# Antibody Fv binding at the acidic helical face of HigA

An aspartate on a helix of the Algoriphagus HTH-type transcriptional regulator/antitoxin HigA sits among the heavy-chain loops of the antibody Fv described here. Structures are computed rather than measured, as is every verdict on whether a mutation strengthens, weakens or preserves binding.

Target sequence: MDRDLPEVDPVEMIKIRMEDFGFNTTTLAKENGDKGTVSKVLNYKQSLSLAMIRKFSHLLKIPAERLIKEYPLKKAI

Starting Fv: VH: QVQLQQPGAELVRPGASVKLSCKASGYSFSIQYINWFKQRPDQGLEWIGRINVNFGDIHYNQKFKDKAILTVDRSSSTAYMQLSSLTSEDSAVYYCTRPDRKAGGGPDKYYWGQGTSVTVSS VL: DVVMTQTPLSLPVSLGDQASISCRSSQTLLNVRGDTLLHWYLQKPGQSPKLLIYKVSNRASGVPDRFSGSGSGTDFTLKISRVEAEDLGVYFCSQTLGPQVTFGGGTKLEIK

Structure prediction before any mutation:
């Protein structure tokens, strides 16, 4: 039973697990291939793609169902 | 408030094994690692490894890979470290720690157990 | 591995002196949230380490304002403006960027 996980959106879960594994935006982007896109996702300016969900679920050991949840984005300026 | 309870002392014979406990108490919704450290007299702190209570991943310092085994019992909120094939080099104080992580935030600081003094003597 | 180098290893002082302890990391300690994960601890004999300063410059609860931390990049400093007897012990800097947690070798603050 997976029971003590906080109720946070997918981006916050990614940030938590990045901290656990010692990733920063740059090192995570090396695994994803695009620092600009990773930065936009982490700043709520772009949604997670299905490809990113699969990669981050594997890399950061996050259950995929936590990454498919809907969450609001920030308005573009 | 979060507390980490460790037994104060363990006296063991060379060649034996010992299983050190670290019982967490207090309410928390955070994702947590339990880290373990070794400190010999007048020496610094060596990181042994950590176990994630929520996700189960374990990271070892390569130096301790064949010495220490980390486990957790979620039902009792207790982390364990088993040390095997004990020698006088294993005589030390062993600390467990956990991050002070709140839901939706990163770790700012750690809570420390009181430490278990392990003495290996014949 | 992130290496933490502390200087000096021993710092003899008279009570009331200013003390300064240096810590250098082998890499920057910046996490995904923009925080620099460098912390300072004091360990007194027979006790577990006690947190003094977290994230470079933030004093932990109950820590007197004579303790201050500073630094950026890879170079960090702990200062004690006027040393009191209760300040004696071993000081450690620590990084928690992860997955490893590493400490400096320690600085023993002691009476001359």
């Amino acid at each position: 039973m997976d029971r003590d996980l906080p109720e946070v959106d997918p981006v916050e879960m990614i940030k938590i697990r990045m901290e656990d594994f010692g990733f920063n935006t740059t090192t995570l982007a090396k695994e994803n291939g695009d620092k600009g896109t990773v930065s936009k996702v982490l700043n709520y300016k772009q949604s997670l793609s299905l490809a990113m969900i699969r990669k981050f679920s594997h890399l950061l050991k996050i259950p995929a169902e936590r990454l498919i949840k809907e969450y609001p984005l920030k308005k573009a300026i | 408030q979060v507390q980490l309870q460790q037994p104060g002392a363990e006296l063991v014979r060379p060649g034996a094994s010992v299983k050190l406990s670290c019982k967490a108490s207090g309410y928390s919704f955070s994702i947590q690692y339990i880290n373990w450290f070794k400190q010999r007299p007048d020496q610094g702190l060596e990181w042994i490894g950590r176990i994630n209570v929520n996700f189960g991943d374990i990271h070892y310092n390569q130096k301790f890979k064949d010495k220490a085994i980390l486990t957790v019992d979620r039902s009792s909120s207790t982390a364990y470290m088993q040390l095997s094939s004990l020698t006088s080099e294993d005589s030390a104080v062993y600390y467990c720690t956990r991050p002070d992580r709140k839901a939706g935030g990163g770790p700012d600081k750690y809570y420390w157990g009181q430490g278990t003094s392990v003495t290996v003597s014949s | 591995d992130v290496v933490m180098t502390q200087t000096p290893l021993s710092l003899p002082v008279s009570l009331g002196d200013q003390a300064s302890i240096s810590c250098r990391s082998s890499q920057t300690l910046l996490n995904v949230r923009g925080d620099t994960l460098l912390h300072w601890y004091l360990q007194k004999p027979g006790q577990s380490p006690k947190l003094l300063i977290y994230k470079v410059s933030n004093r932990a609860s109950g820590v007197p304002d004579r303790f201050s931390g500073s630094g950026s990049g890879t170079d960090f400093t702990l200062k004690i403006s006027r040393v009191e007897a209760e300040d004696l012990g071993v000081y450690f800097c620590s990084q928690t960027l992860g997955p490893q947690v590493t400490f400096g070798g320690g600085t023993k603050l002691e009476i001359k």

Binder residues are marked HC (heavy chain) or LC (light chain), and all others are the target's. Numbering is sequential along each chain.

That aspartate, D20, starts out salt-bridged to HC R101, with HC Y33 against it and HC R50 hydrogen-bonded to its backbone. HC I31 and HC F55 cover a patch around target L5, while CDR-L1 meets E12, K15, M18 and E19. Each variant is built on, and compared with, the working design, meaning the best so far.

## The interface rim and CDR-L1

The HC F29K, LC P99H variant is predicted to bind less avidly than the starting design. HC F29 in CDR-H1 grazes target D4, L5 and P6, and LC P99 in CDR-L3 grazes D20, F21 and G22. With polar replacements, no reliable complex emerges. Such light contacts do little to explain why.

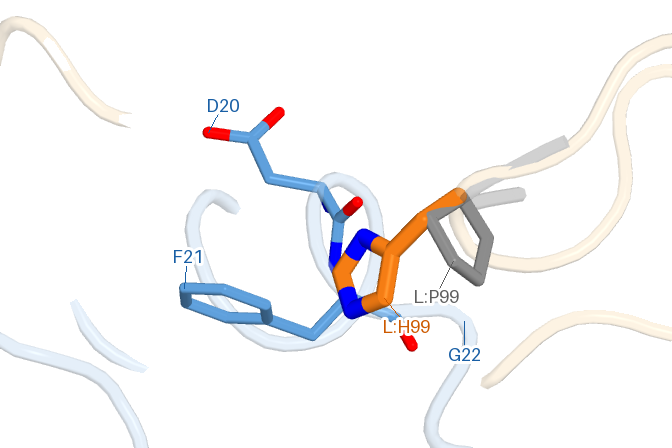
LC P99H overlaid on the earlier pose near target D20, F21 and G22, with the old side chain gray, the new one orange and target residues blue. The close-ups each come from a single predicted structure, whose polar contacts are dashed; the description keeps to bonds found in a majority of the models.

HC A103P with LC V32F seems to help predicted binding. In CDR-L1, the phenylalanine keeps the valine's packing on target K15, M18 and E19 and extends it to N24, plausibly because a broad ring covers more of these long side chains. The CDR-H3 proline gives up a faint contact with P6 but may stiffen its loop. Elsewhere, HC Y33 gains a hydrogen bond to R17, HC N54 meets L5 and LC R33 meets K15. The credit cannot be divided, and both mutations enter the working design.

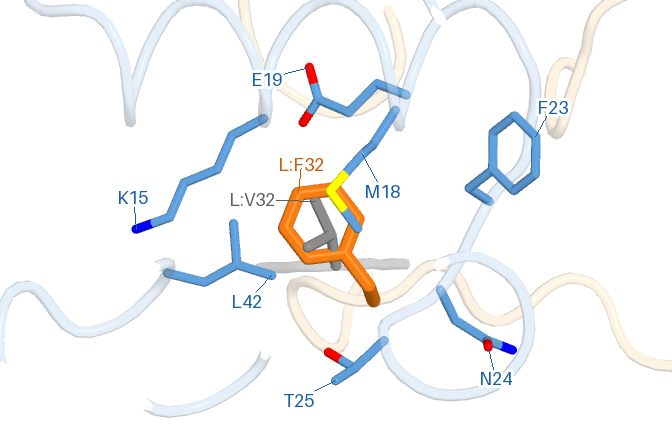
LC V32F beside target K15, M18, E19 and N24.

## The loops around E19 and D20

Predicted binding after HC R101I and LC N31Y is sharply reduced. Isoleucine cannot make the CDR-H3 arginine's salt bridge to target D20, and tyrosine adds bulk where the CDR-L1 asparagine only brushes E19. The complex cannot be placed reliably. The lost charge is the likelier cause, though it is not tested alone.

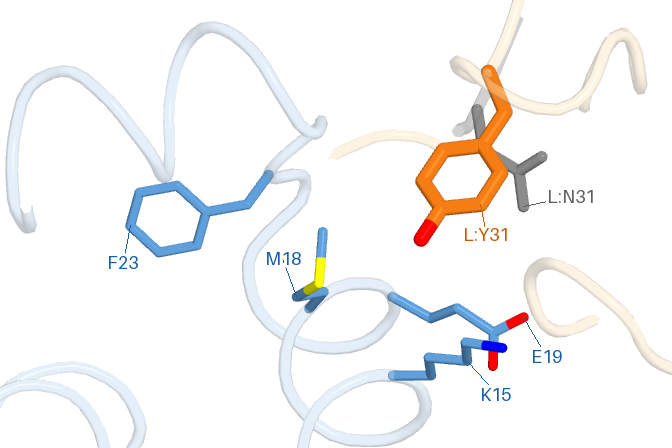
LC N31Y overlaid on the earlier pose near target K15, M18 and E19.

With HC S28A and LC F32D, the modelled association seems to deteriorate badly, leaving no dependable pose. HC S28 in CDR-H1 has no lasting target contact. Suspicion therefore falls on the aspartate, which removes the ring from target K15, M18, E19 and N24 and puts negative charge near E19.

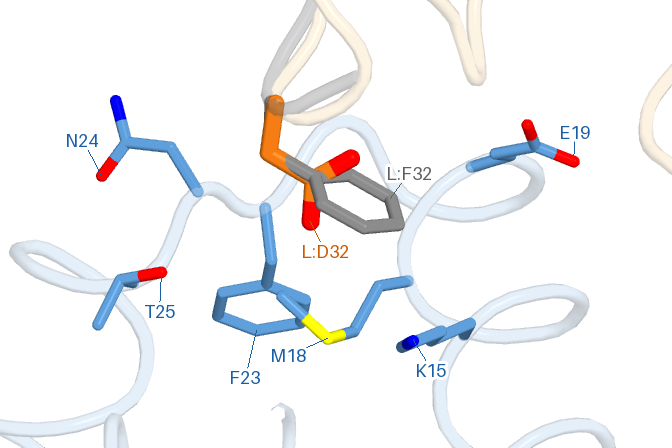
LC F32D overlaid on the earlier pose near target K15, M18, E19 and N24.

Carrying HC Y33W and LC F32T, the binder is predicted to be severely impaired, and its position becomes uncertain. Tryptophan lacks the hydroxyl with which HC Y33 can hydrogen-bond to target R17, and needs more room against D20. Threonine offers much less packing surface than LC F32. Either could be responsible.

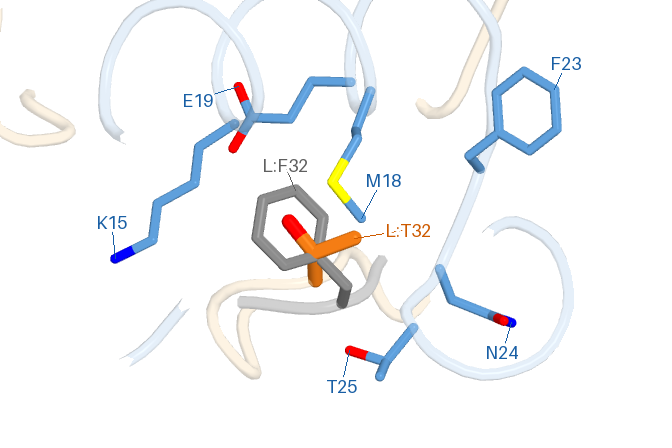
LC F32T with target K15, M18, E19 and N24.

In this model, LC F32T with LC R33E appears to leave the binder far worse at binding. Besides the loss of the ring, an arginine that salt-bridges target E12 and E19 becomes an acid they should repel. No convincing arrangement is found.

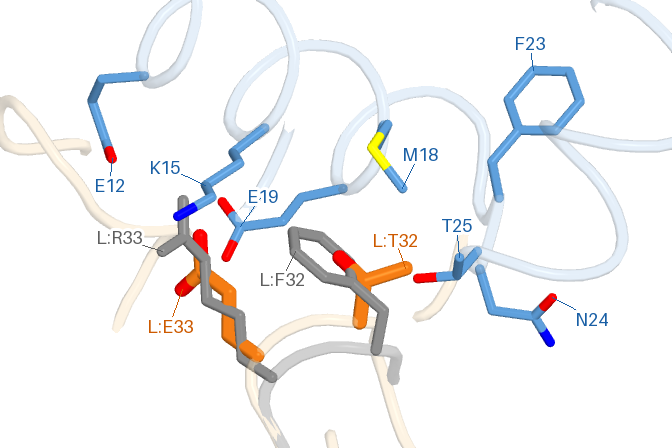
LC F32T and LC R33E overlaid on the earlier pose near target E12, K15, M18 and E19.

## The outer reaches of CDR-L1, CDR-H1 and CDR-H3

The LC L37Q variant is expected to bind about as well as the working design. Neither side chain at this CDR-L1 position touches the target consistently. LC N31 gains a hydrogen bond to target E19 without evident benefit, and the working design keeps its leucine.

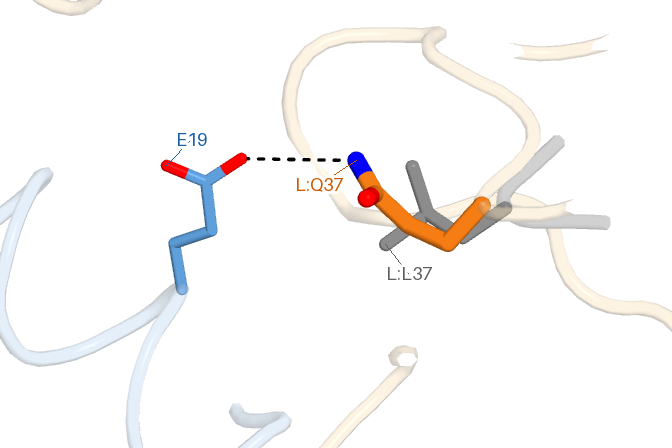
LC L37Q and target E19.

HC F29L with HC G104T seems not to matter for predicted binding. The leucine still skims target P6 but no longer D4, and the threonine just reaches E12 from CDR-H3, where glycine has no regular contact. These marginal positions appear to tolerate the pair, which is not carried forward.

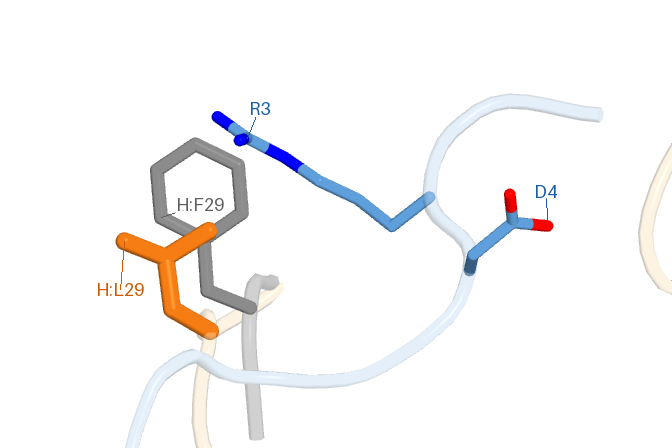
HC F29L near target R3 and D4.

## Charged contacts and their neighbors

Predicted binding after HC R101K and LC N31K drops steeply, with no trustworthy pose. Lysine keeps the charge of HC R101 but lacks the forked guanidinium that suits the carboxylate of target D20. Charge alone may be insufficient, although the other lysine, replacing a slight contact with E19, could also be at fault.

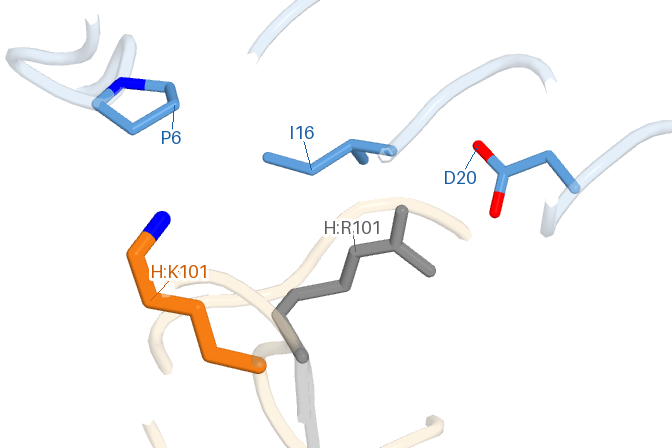
HC R101K overlaid on the earlier pose near target P6, I16 and D20.

With LC F32E alone, the modelled association seems to deteriorate greatly, and no clear pose survives. Here the loss belongs to one position. Glutamate probably fails to replace the ring's packing on target K15, M18, E19 and N24, and any attraction to K15 comes with repulsion from E19.

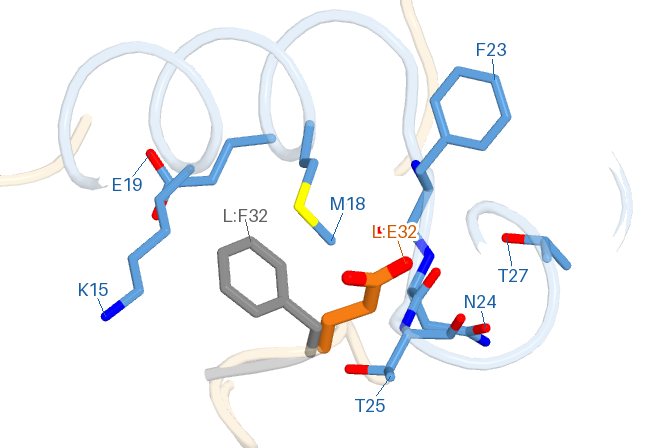
LC F32E overlaid on the earlier pose near target K15, M18, E19 and N24.

Carrying LC R33H and LC G98T, the binder is predicted to be heavily impaired. Histidine is shorter than arginine and mostly neutral, a poor partner for target E12 and E19. Threonine adds a side chain where the CDR-L3 glycine passes F21 and G22. The resulting complex is too uncertain to separate the effects.

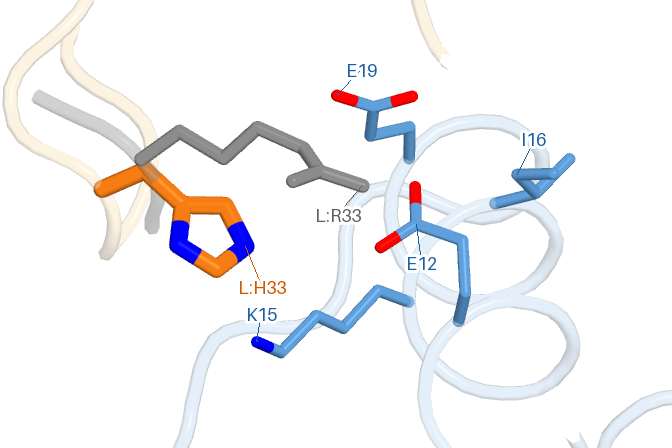
LC R33H overlaid on the earlier pose near target E12, K15, I16 and E19.

In this model, HC N54H with LC R33H appears to leave the binder worse at binding, though still in a readable pose. LC H33 only brushes target K15 and E19, and the salt bridges to E12 and E19 are gone. In CDR-H2, HC H54 trades packing on L5 for a hydrogen bond to R66, and HC F55 also loses L5. The new bond apparently does not repay these losses.

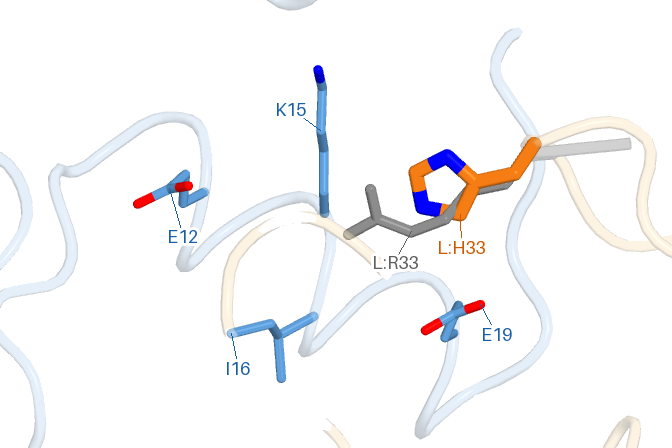
LC R33H with target E12, K15, I16 and E19.

The HC S28G, HC D57R variant is predicted to bind much less avidly than the working design, and yields no reliable pose. HC D57 in CDR-H2 salt-bridges target R17 and lies against K61, so arginine would face like charges. That is a readier explanation than glycine at the noncontacting HC position 28.

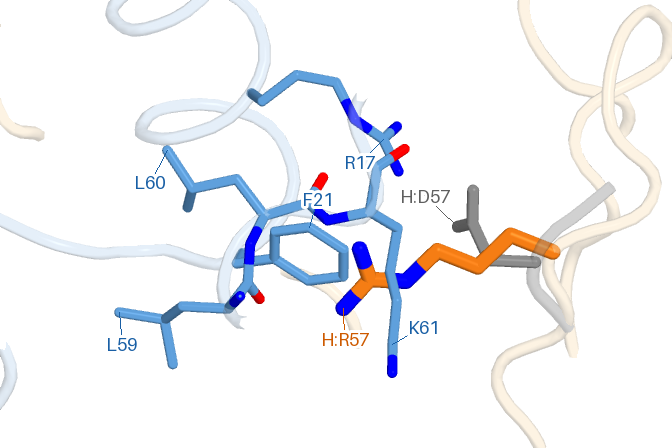
HC D57R overlaid on the earlier pose near target R17, F21 and K61.

HC F29H with LC R33H seems to hurt predicted binding severely, leaving the pose unresolved. HC F29 has only glancing contact with target D4 and P6, whereas LC R33 pairs with E12 and E19. LC R33H has now fared poorly with different partners, which suggests that it contributes.

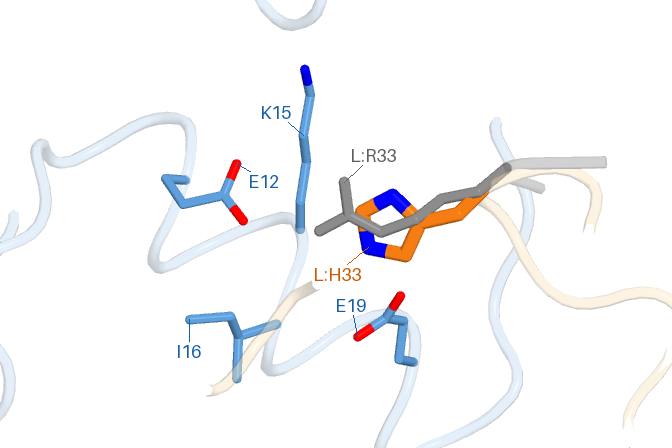
LC R33H overlaid on the earlier pose beside target E12, K15 and E19.

Predicted binding after HC G104D and LC R33F is greatly reduced, with no settled pose. Phenylalanine might pack on target K15 and E19 but cannot supply the arginine's salt bridges. The aspartate, replacing a glycine without lasting contacts, may also add unwelcome charge near this acidic face.

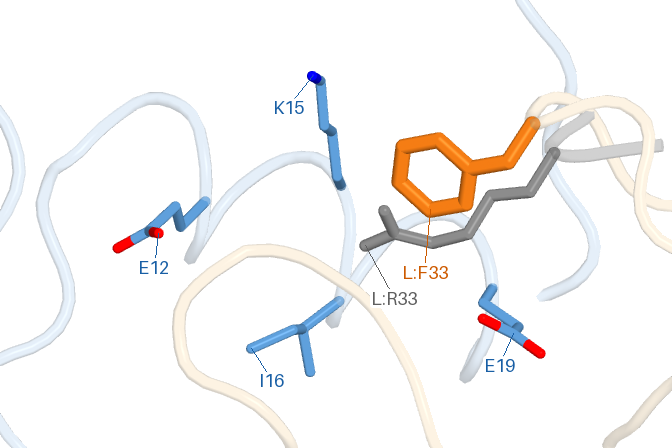
LC R33F with target E12, K15, I16 and E19.

With HC N52D and LC F32L, the modelled association seems to deteriorate sharply, and the placement is unreliable. HC N52 in CDR-H2 lightly touches target R17 and D20, and an acid there may be repelled by D20. Leucine offers less surface than LC F32, but valine gives a pose in the starting design, so the missing ring may not be the whole explanation.

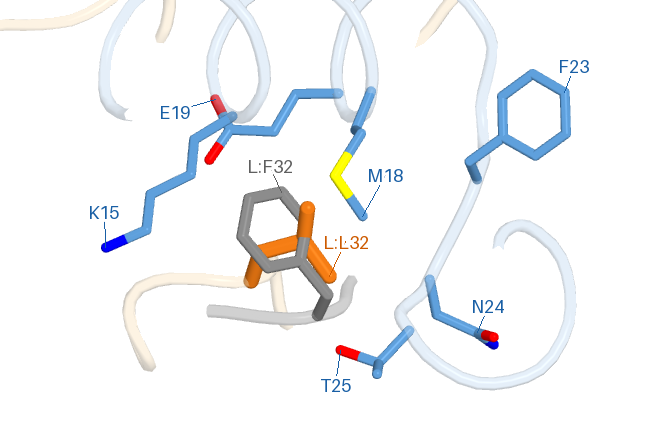
LC F32L with target K15, M18, E19 and N24.

## CDR-H3 and the acidic helix

Carrying HC P99R, the binder is predicted to be improved over the working design. The proline at the base of CDR-H3 has no persistent contact, while the arginine forms a salt bridge to target D20, which probably drives the gain. HC Y33 also gains a hydrogen bond to D20, HC N54 gains one to D2, and HC F29 settles against D4. The mutation joins the working design.

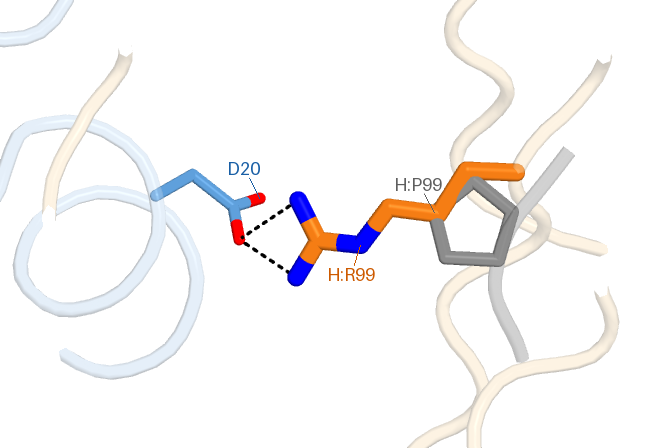
HC P99R and target D20.

In this model, HC G104L with LC L37Q appears to leave the binder better at binding, and both are kept. Like the glycine before it, HC L104 makes no sustained contact, and LC Q37 adds only a glancing one with target E19. The contacts do not explain the gain. LC L37Q alone is neutral in the earlier background, so an effect of leucine on loop shape is possible but unproven.

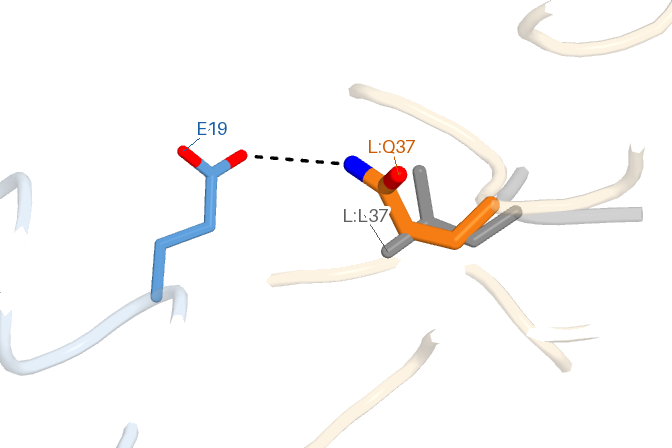
LC L37Q beside target E19.

## The whole interface

The best design carries HC P99R, HC A103P, HC G104L, LC V32F and LC L37Q. It is predicted to bind far better than the starting Fv, with a confidently modelled interface.

Final Fv: VH: QVQLQQPGAELVRPGASVKLSCKASGYSFSIQYINWFKQRPDQGLEWIGRINVNFGDIHYNQKFKDKAILTVDRSSSTAYMQLSSLTSEDSAVYYCTRRDRKPLGGPDKYYWGQGTSVTVSS VL: DVVMTQTPLSLPVSLGDQASISCRSSQTLLNFRGDTQLHWYLQKPGQSPKLLIYKVSNRASGVPDRFSGSGSGTDFTLKISRVEAEDLGVYFCSQTLGPQVTFGGGTKLEIK

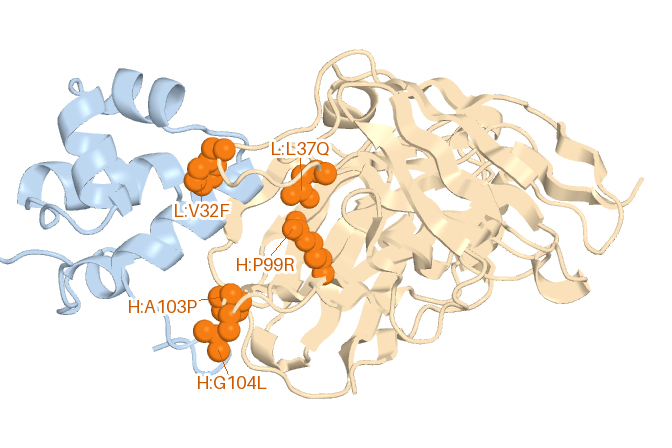
The final complex, with the target pale blue, the binder pale orange and side chains that differ from the start as orange spheres.

The predictions favor arginines facing the target's acids: HC R99 at D20, HC R101 at E19 and D20, and LC R33 at E12 and E19. HC Y33, HC R50 and LC N31 add hydrogen bonds there. The basic spot at R17 and K61 suits an acid, HC D57.

Around these charges, the models favor an aromatic ring at LC 32 over target K15, M18, E19 and N24, with nonpolar packing by HC I31 on P6, M13 and I16, and by HC F55 on L5, R17 and P63. The N-terminal D2 and D4 take salt bridges from framework HC R74 and hydrogen bonds from HC Y27, HC S30 and HC N54, although most of these positions are never varied.

On these predictions, avoid acids at LC 32 and LC 33, a positive charge at HC 57, and replacing HC R101 or LC R33, even with lysine or histidine. Of these warnings, only the one against LC F32E rests on a mutation tested alone.